The target is an HTH arsR-type domain-containing protein.

Target sequence: MNELENLKQLEDEFKECRPVLTAIGDETRQLIILSLSKGSYPGMRVGEISRRTNLSRPAVSHHLKILKEAKIVNVVKQGTMNFYHINNPKKSGLVLMKALFSHLEEFMVDCWKMNLDETEI

Starting binder sequence: SKRRRYIRRLRLLFKLLRILQRIQRAFNTGSRKAFLAAIKELAPEFLRFLRAMGGPEADDKTPEDDED

A model of the two together, with the target as the first chain:
């Protein structure tokens, strides 16, 4: 596969990963994900997340909605309480991210070995 | 512990994501040339963080266990 075809494949993979990259690329949402990773099933309520992150409850709710829509987190309802936890990675866009990391690594190594001029592509 | 290793790998993943976002911004707002230039510029940092994640073998190691 020539360099132009490899670059086009990377471009397509970045387009496919854009929703996941947008959802988990935000620093505030990353803090929430880190807080959730420290919890046990069924997860954490908004109030606990708010205390751990020093974010307001409305801000946490907003970000959890974005993460839930991107299938990065799930919610378990127990009565009137909602518990949020990190979703199974195989049910989210993280599989696409793994492919992107691998292809990007190969491309970077190939560029390094070939001393590709940026004007060639 | 497994949890501590998982959290460390998450932090490294987030560093890699920042690099990917910088590359994606070059793609979204620039030409293919700008996209390639961003890849070349950021490659050393990306590869360094990817290597720090330890690849498949690091998944079996416990880097630290001083957490209570």
């Amino acid at each position: 596969m020539n360099e132009l075809e490899n670059l086009k494949q990377l471009e397509d993979e970045f387009k496919e990963c854009r929703p996941v990259l947008t959802a988990i690329g935000d620093e505030t949402r990353q803090l929430i994900i880190l807080s959730l990773s420290k919890g046990s099933y069924p997860g954490m309520r908004v109030g606990e997340i708010s205390r751990r992150t020093n974010l307001s409850r409305p801000a946490v709710s907003h970000h959890l909605k974005i993460l839930k829509e991107a299938k990065i987190v799930n919610v378990v309802k127990q009565g009137t309480m909602n518990f949020y936890h990190i979703n199974n990675p195989k049910k989210s866009g993280l599989v696409l991210m793994k492919a992107l990391f691998s292809h990007l690594e190969e491309f970077m190594v190939d560029c390094w070995k070939m001393n590709l001029d940026e004007t060639e592509i | 512990s497994k949890r501590r290793r998982y959290i460390r790998r998450l932090r490294l993943l987030f560093k890699l994501l920042r690099i990917l976002q910088r590359i994606q911004r070059a793609f979204n707002t620039g030409s293919r040339k700008a996209f390639l230039a961003a890849i070349k510029e950021l490659a050393p940092e990306f590869l360094r963080f990817l290597r720090a994640m330890g690849g498949p073998e690091a998944d079996d190691k416990t880097p630290e266990d001083d957490e209570d």

All structures and binding effects described here are computed predictions, not measurements.

## Step 1: L17V

Q: Binder L17, in helix 1, rests against target I24. What happens with a shorter valine?

A: The change is predicted to be strongly advantageous and becomes the baseline. V17 keeps I24 and adds target L21 and M97, suggesting that its compact shape settles better into this hydrophobic patch.

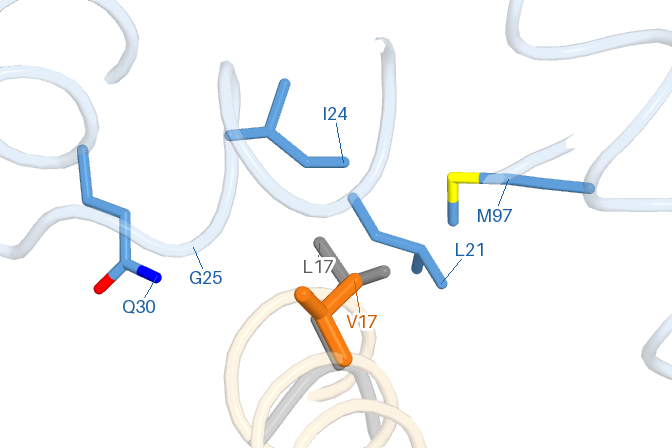
L17V, with the old side chain gray, the new one orange, and target residues including L21, I24 and M97 blue. These views use one predicted model apiece and draw its polar contacts as dashes; only those that persist from model to model count as bonds in the text.

## Step 2: R32K

Q: In helix 2, binder R32 touches target L7 and forms a salt bridge with E11. How does lysine compare?

A: It is predicted to be tolerated, leaving the baseline unchanged. K32 keeps L7 but loses the salt bridge, which therefore seems dispensable.

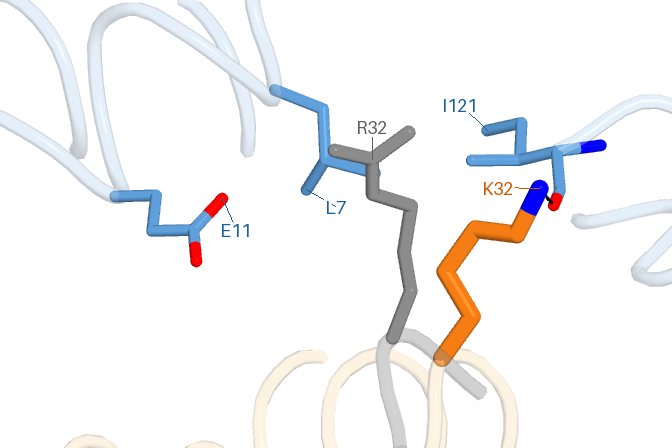
R32K beside target L7 and E11.

## Step 3: D60L

Q: Binder D60, in helix 3, has no lasting contact with the target. What does leucine do here?

A: Leucine is predicted to be advantageous and is carried forward. It meets target P89 and L94, probably extending the interface over a nonpolar surface ill suited to aspartate.

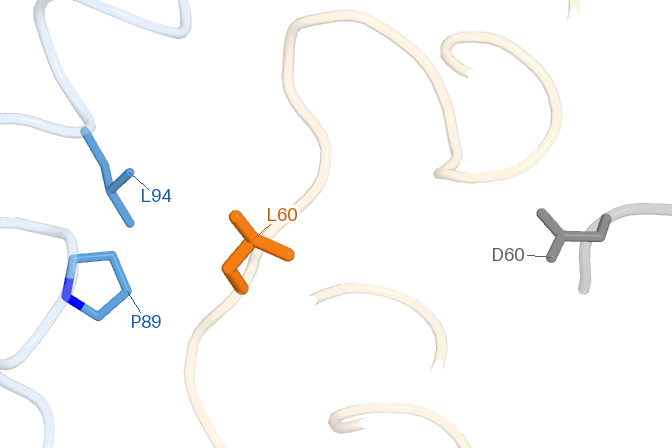
D60L near target P89 and L94, with the old binder overlaid on the new pose.

## Step 4: I23F

Q: Binder I23, in helix 1, lies against target F14. What if it becomes phenylalanine?

A: This is predicted to be severely damaging, so I23 stays. The ring keeps F14 and reaches target L104 and M108, but binder L13 and L20 both lose target F101. The added bulk may disturb the surrounding fit.

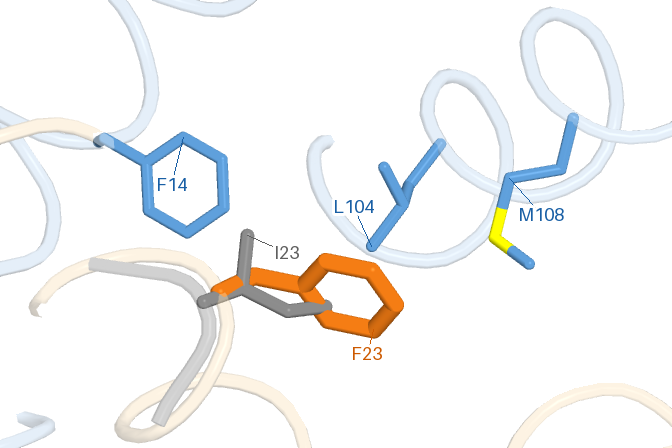
I23F among target F14, L104 and M108.

## Step 5: N28D

Q: Binder N28, in helix 1, only grazes target R18. How does aspartate fare?

A: Predicted to be advantageous, it joins the baseline. D28 forms a salt bridge with R18, which binder Q24 now also touches. Pairing opposite charges with little change in size is the likely benefit.

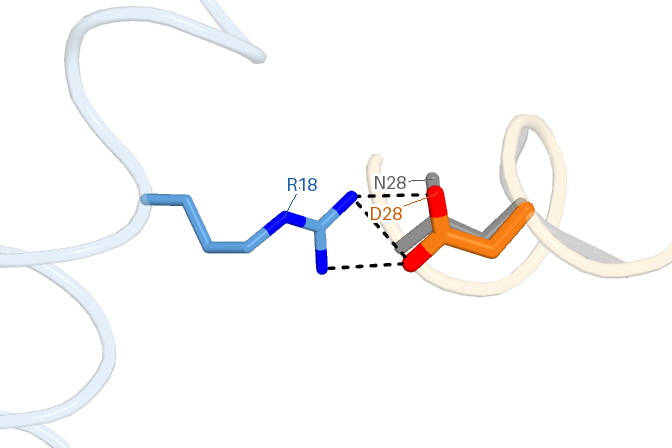
N28D beside target R18.

## Step 6: I7E

Q: In helix 1, binder I7 contacts target K38. What follows from placing glutamate there?

A: The change is predicted to be damaging and is dropped. E7 touches K38 without forming a salt bridge, while binder L13 and V17 lose target M97. The carboxylate may give up favorable contact with water for little return.

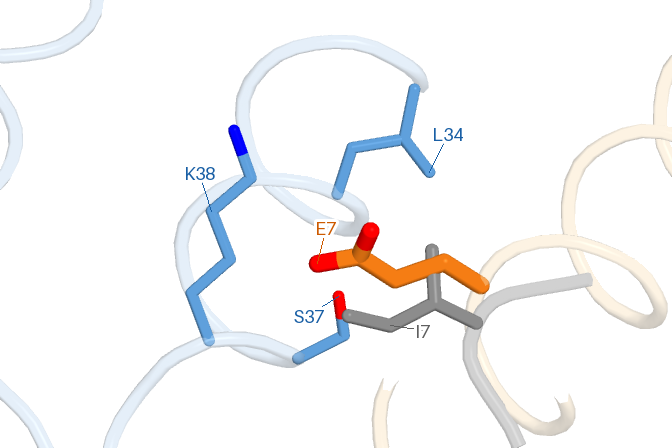
I7E with target L34, S37 and K38.

## Step 7: L20I

Q: Binder L20, in helix 1, sits among target F14, L21 and F101. Does switching to isoleucine matter?

A: The switch is predicted to be tolerated, and the baseline keeps leucine. I20 has the same partners, so this site seems to accept either branching pattern.

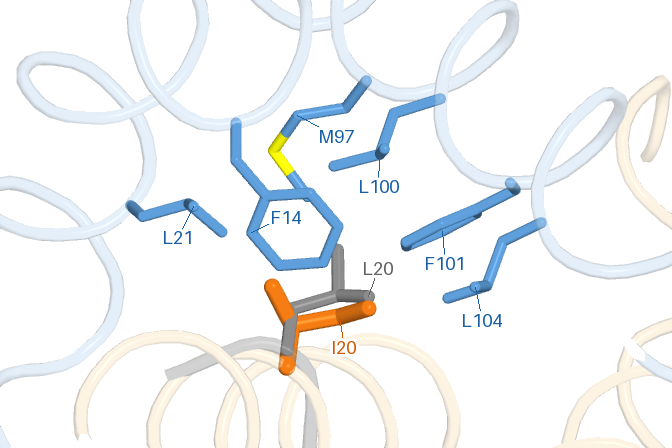
L20I amid target residues including F14, L21 and F101.

## Step 8: F35Y

Q: Binder F35, in helix 2, meets target L7, L10, E11 and F14. What does tyrosine's extra hydroxyl do?

A: It is predicted to be damaging, so F35 remains. Y35 hydrogen-bonds to the backbone of E11 but loses L10. The bond probably fails to offset the cost of fitting a polar group into a largely hydrophobic site.

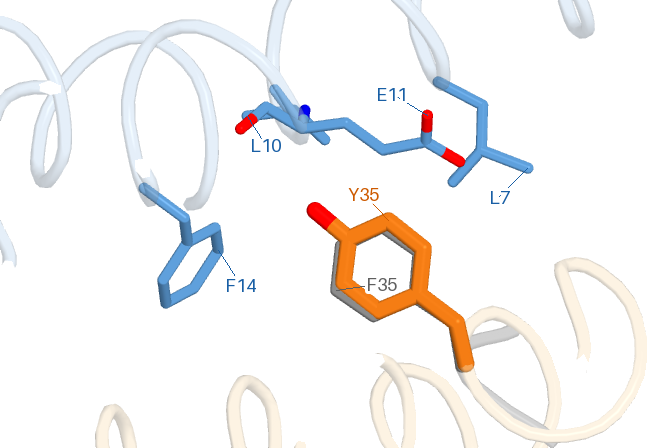
F35Y with target L7, L10, E11 and F14.

## Step 9: L13I

Q: In helix 1, binder L13 leans on target M97 and F101. How does isoleucine perform?

A: Isoleucine is predicted to be highly damaging and is not kept. It loses F101 and only brushes M97. Branching next to the backbone apparently denies it the reach that leucine has here.

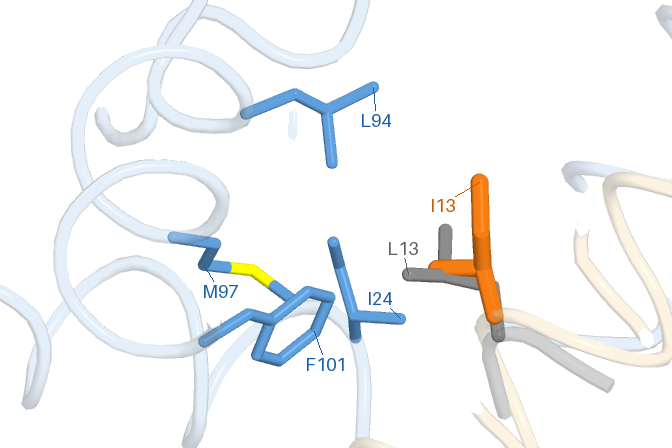
L13I near target I24, L94, M97 and F101.

## Step 10: L42N

Q: Binder L42, in helix 2, makes only glancing contact with target M108. What is the effect of asparagine?

A: The change is predicted to be advantageous and enters the baseline. N42 is just as marginal to the interface. Elsewhere, binder F14 gains target I24 and binder L36 loses target L7, but the contacts offer no clear explanation.

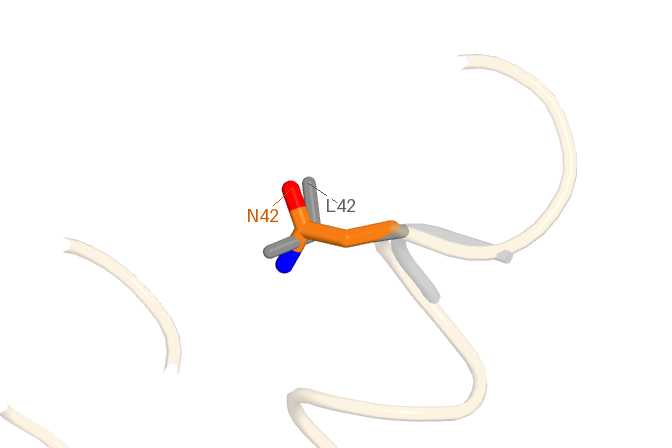
L42N, with no target residue close enough to be drawn.

## Step 11: F14T

Q: The binder's own F14, in helix 1, spans target I24, Q30, I33 and L34. What happens with threonine?

A: Threonine is predicted to be severely damaging, and phenylalanine stays. Of those partners, T14 retains only Q30. A small polar side chain probably cannot cover the hydrophobic surface that the ring does.

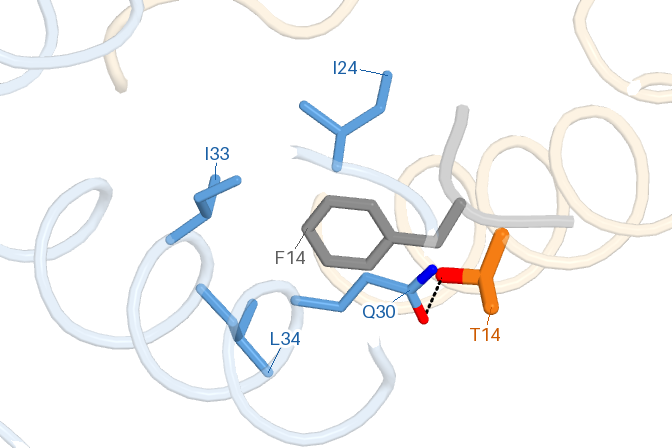
F14T with target I24, Q30, I33 and L34.

## Step 12: I7V

Q: What if binder I7, the helix 1 neighbor of target K38, becomes valine?

A: Valine is predicted to be tolerated, with no update to the baseline. It loses K38 and only skims target L34 and S37. Together with I7E, this suggests that staying nonpolar matters more here than touching K38.

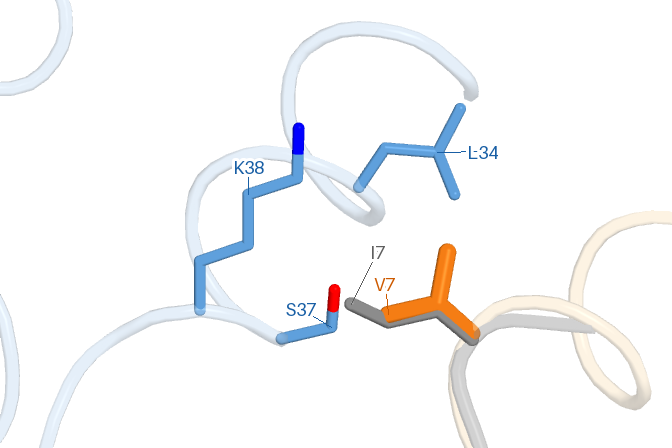
I7V near target L34, S37 and K38.

## Step 13: P56A

Q: Binder P56, in helix 3, contacts target F101, S102 and E105. How does alanine compare?

A: The change is predicted to be tolerated but is not adopted. A56 keeps F101 and S102, so neither the proline ring nor its contact with E105 appears essential.

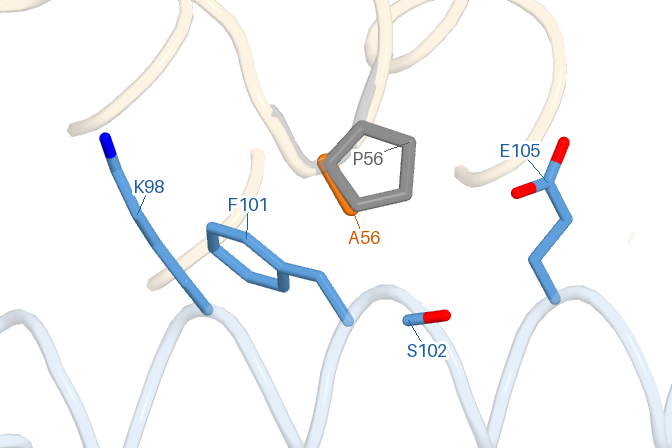
P56A beside target K98, F101, S102 and E105.

## Step 14: D59I

Q: In helix 3, binder D59 lacks a consistent target partner. What does isoleucine do?

A: It is predicted to be advantageous and becomes part of the baseline. I59 lies against target L94, K98 and F101. As at binder position 60, replacing a charge with a hydrophobic side chain likely buries more nonpolar surface.

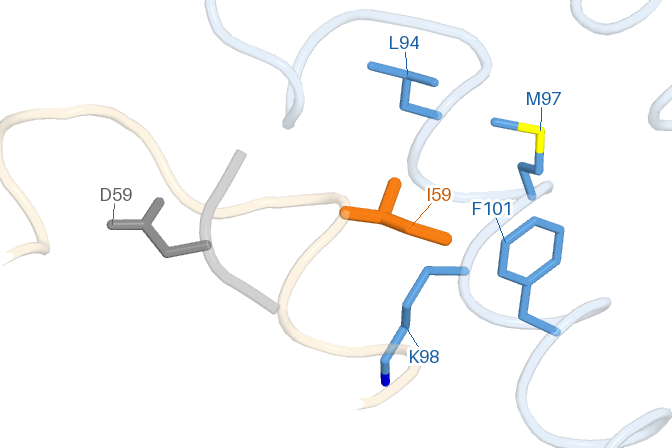
D59I near target L94, M97, K98 and F101, with the old binder overlaid on the new pose.

## Step 15: I39R

Q: Binder I39, in helix 2, nestles against target L104, F107 and M108. What if arginine takes its place?

A: Arginine is predicted to be damaging and is set aside. It keeps F107 and M108 but trades L104 for target C111. Its charge is probably a poor match for these hydrophobic neighbors.

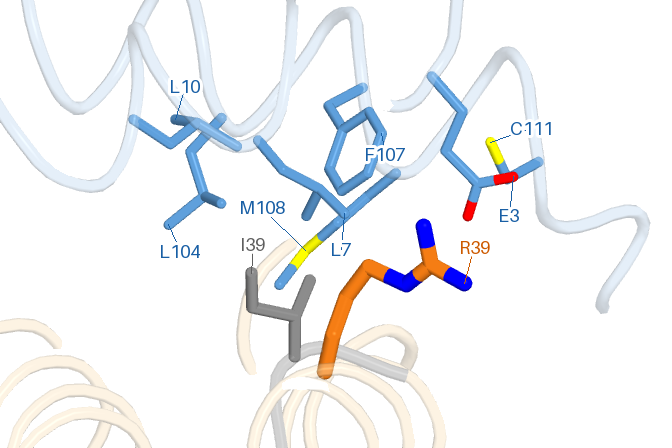
I39R with target residues including L104, F107, M108 and C111.

## Step 16: R11F

Q: Binder R11, in helix 1, touches target L34 and sits near target K38, another positive charge. How does phenylalanine fare?

A: It is predicted to be tolerated, and the baseline stands. F11 keeps L34 and removes the close pairing of charges, suggesting that any repulsion costs little.

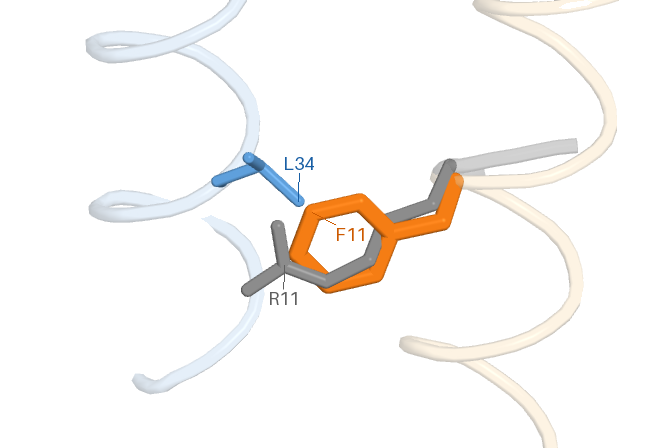
R11F beside target L34.

## Step 17: Q24L

Q: In helix 1, binder Q24 contacts target F14 and R18 and hydrogen-bonds to the backbone of that F14. What happens with leucine?

A: The change is predicted to be tolerated, and glutamine is retained. L24 keeps both neighbors without the hydrogen bond, so nonpolar contact may serve about equally well.

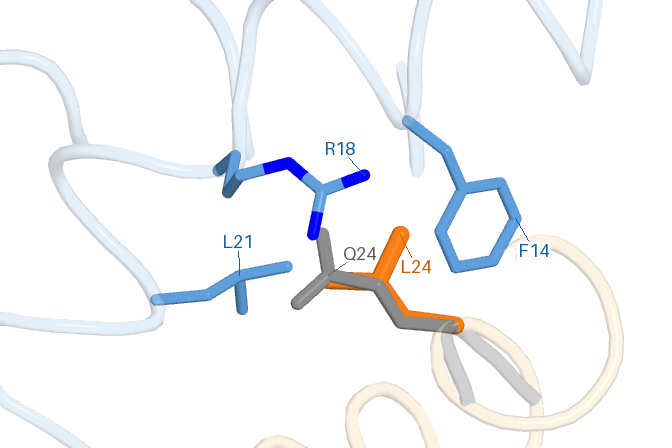
Q24L with target F14, R18 and L21.

## What this target wants from a binder

The best design combines L17V, N28D, L42N, D59I and D60L, which together are predicted to be strongly advantageous over the start.

Final binder sequence: SKRRRYIRRLRLLFKLVRILQRIQRAFDTGSRKAFLAAIKENAPEFLRFLRAMGGPEAILKTPEDDED

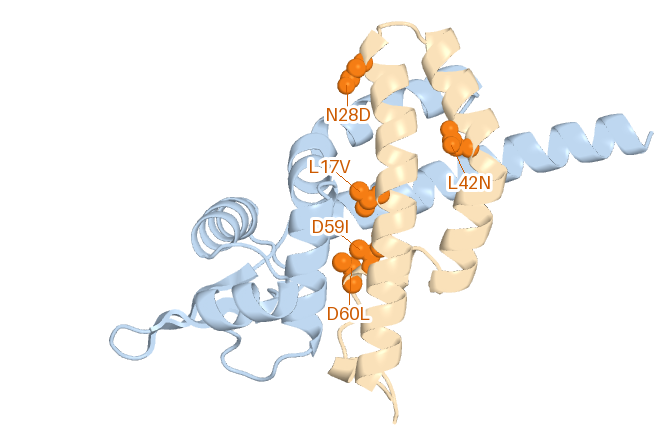
The final complex, with the target pale blue, the binder pale orange, and side chains that differ from the start as orange spheres.

The predictions favor a broad hydrophobic interface with closely matched shapes. In binder helix 1, that means leucine at 13 to reach target F101, phenylalanine at 14 against target Q30, I33 and L34, a compact valine at 17 against target L21, I24 and M97, and isoleucine at 23 beside target F14. In helix 2, they favor F35 against target L7, L10 and F14, and I39 against target L104, F107 and M108. Hydrophobic residues at binder positions 59 and 60 extend the interface around target L94.

Among polar residues, the predictions favor aspartate at binder position 28, opposite target R18, and asparagine at 42, for unclear reasons. Binder positions 7, 11, 20, 24, 32 and 56 each accept an alternative with little predicted effect.

The predictions argue against isoleucine at binder position 13, a small polar residue at 14, a bulky ring at 23, an added hydroxyl at 35, a negative charge at 7 and a positive charge at 39.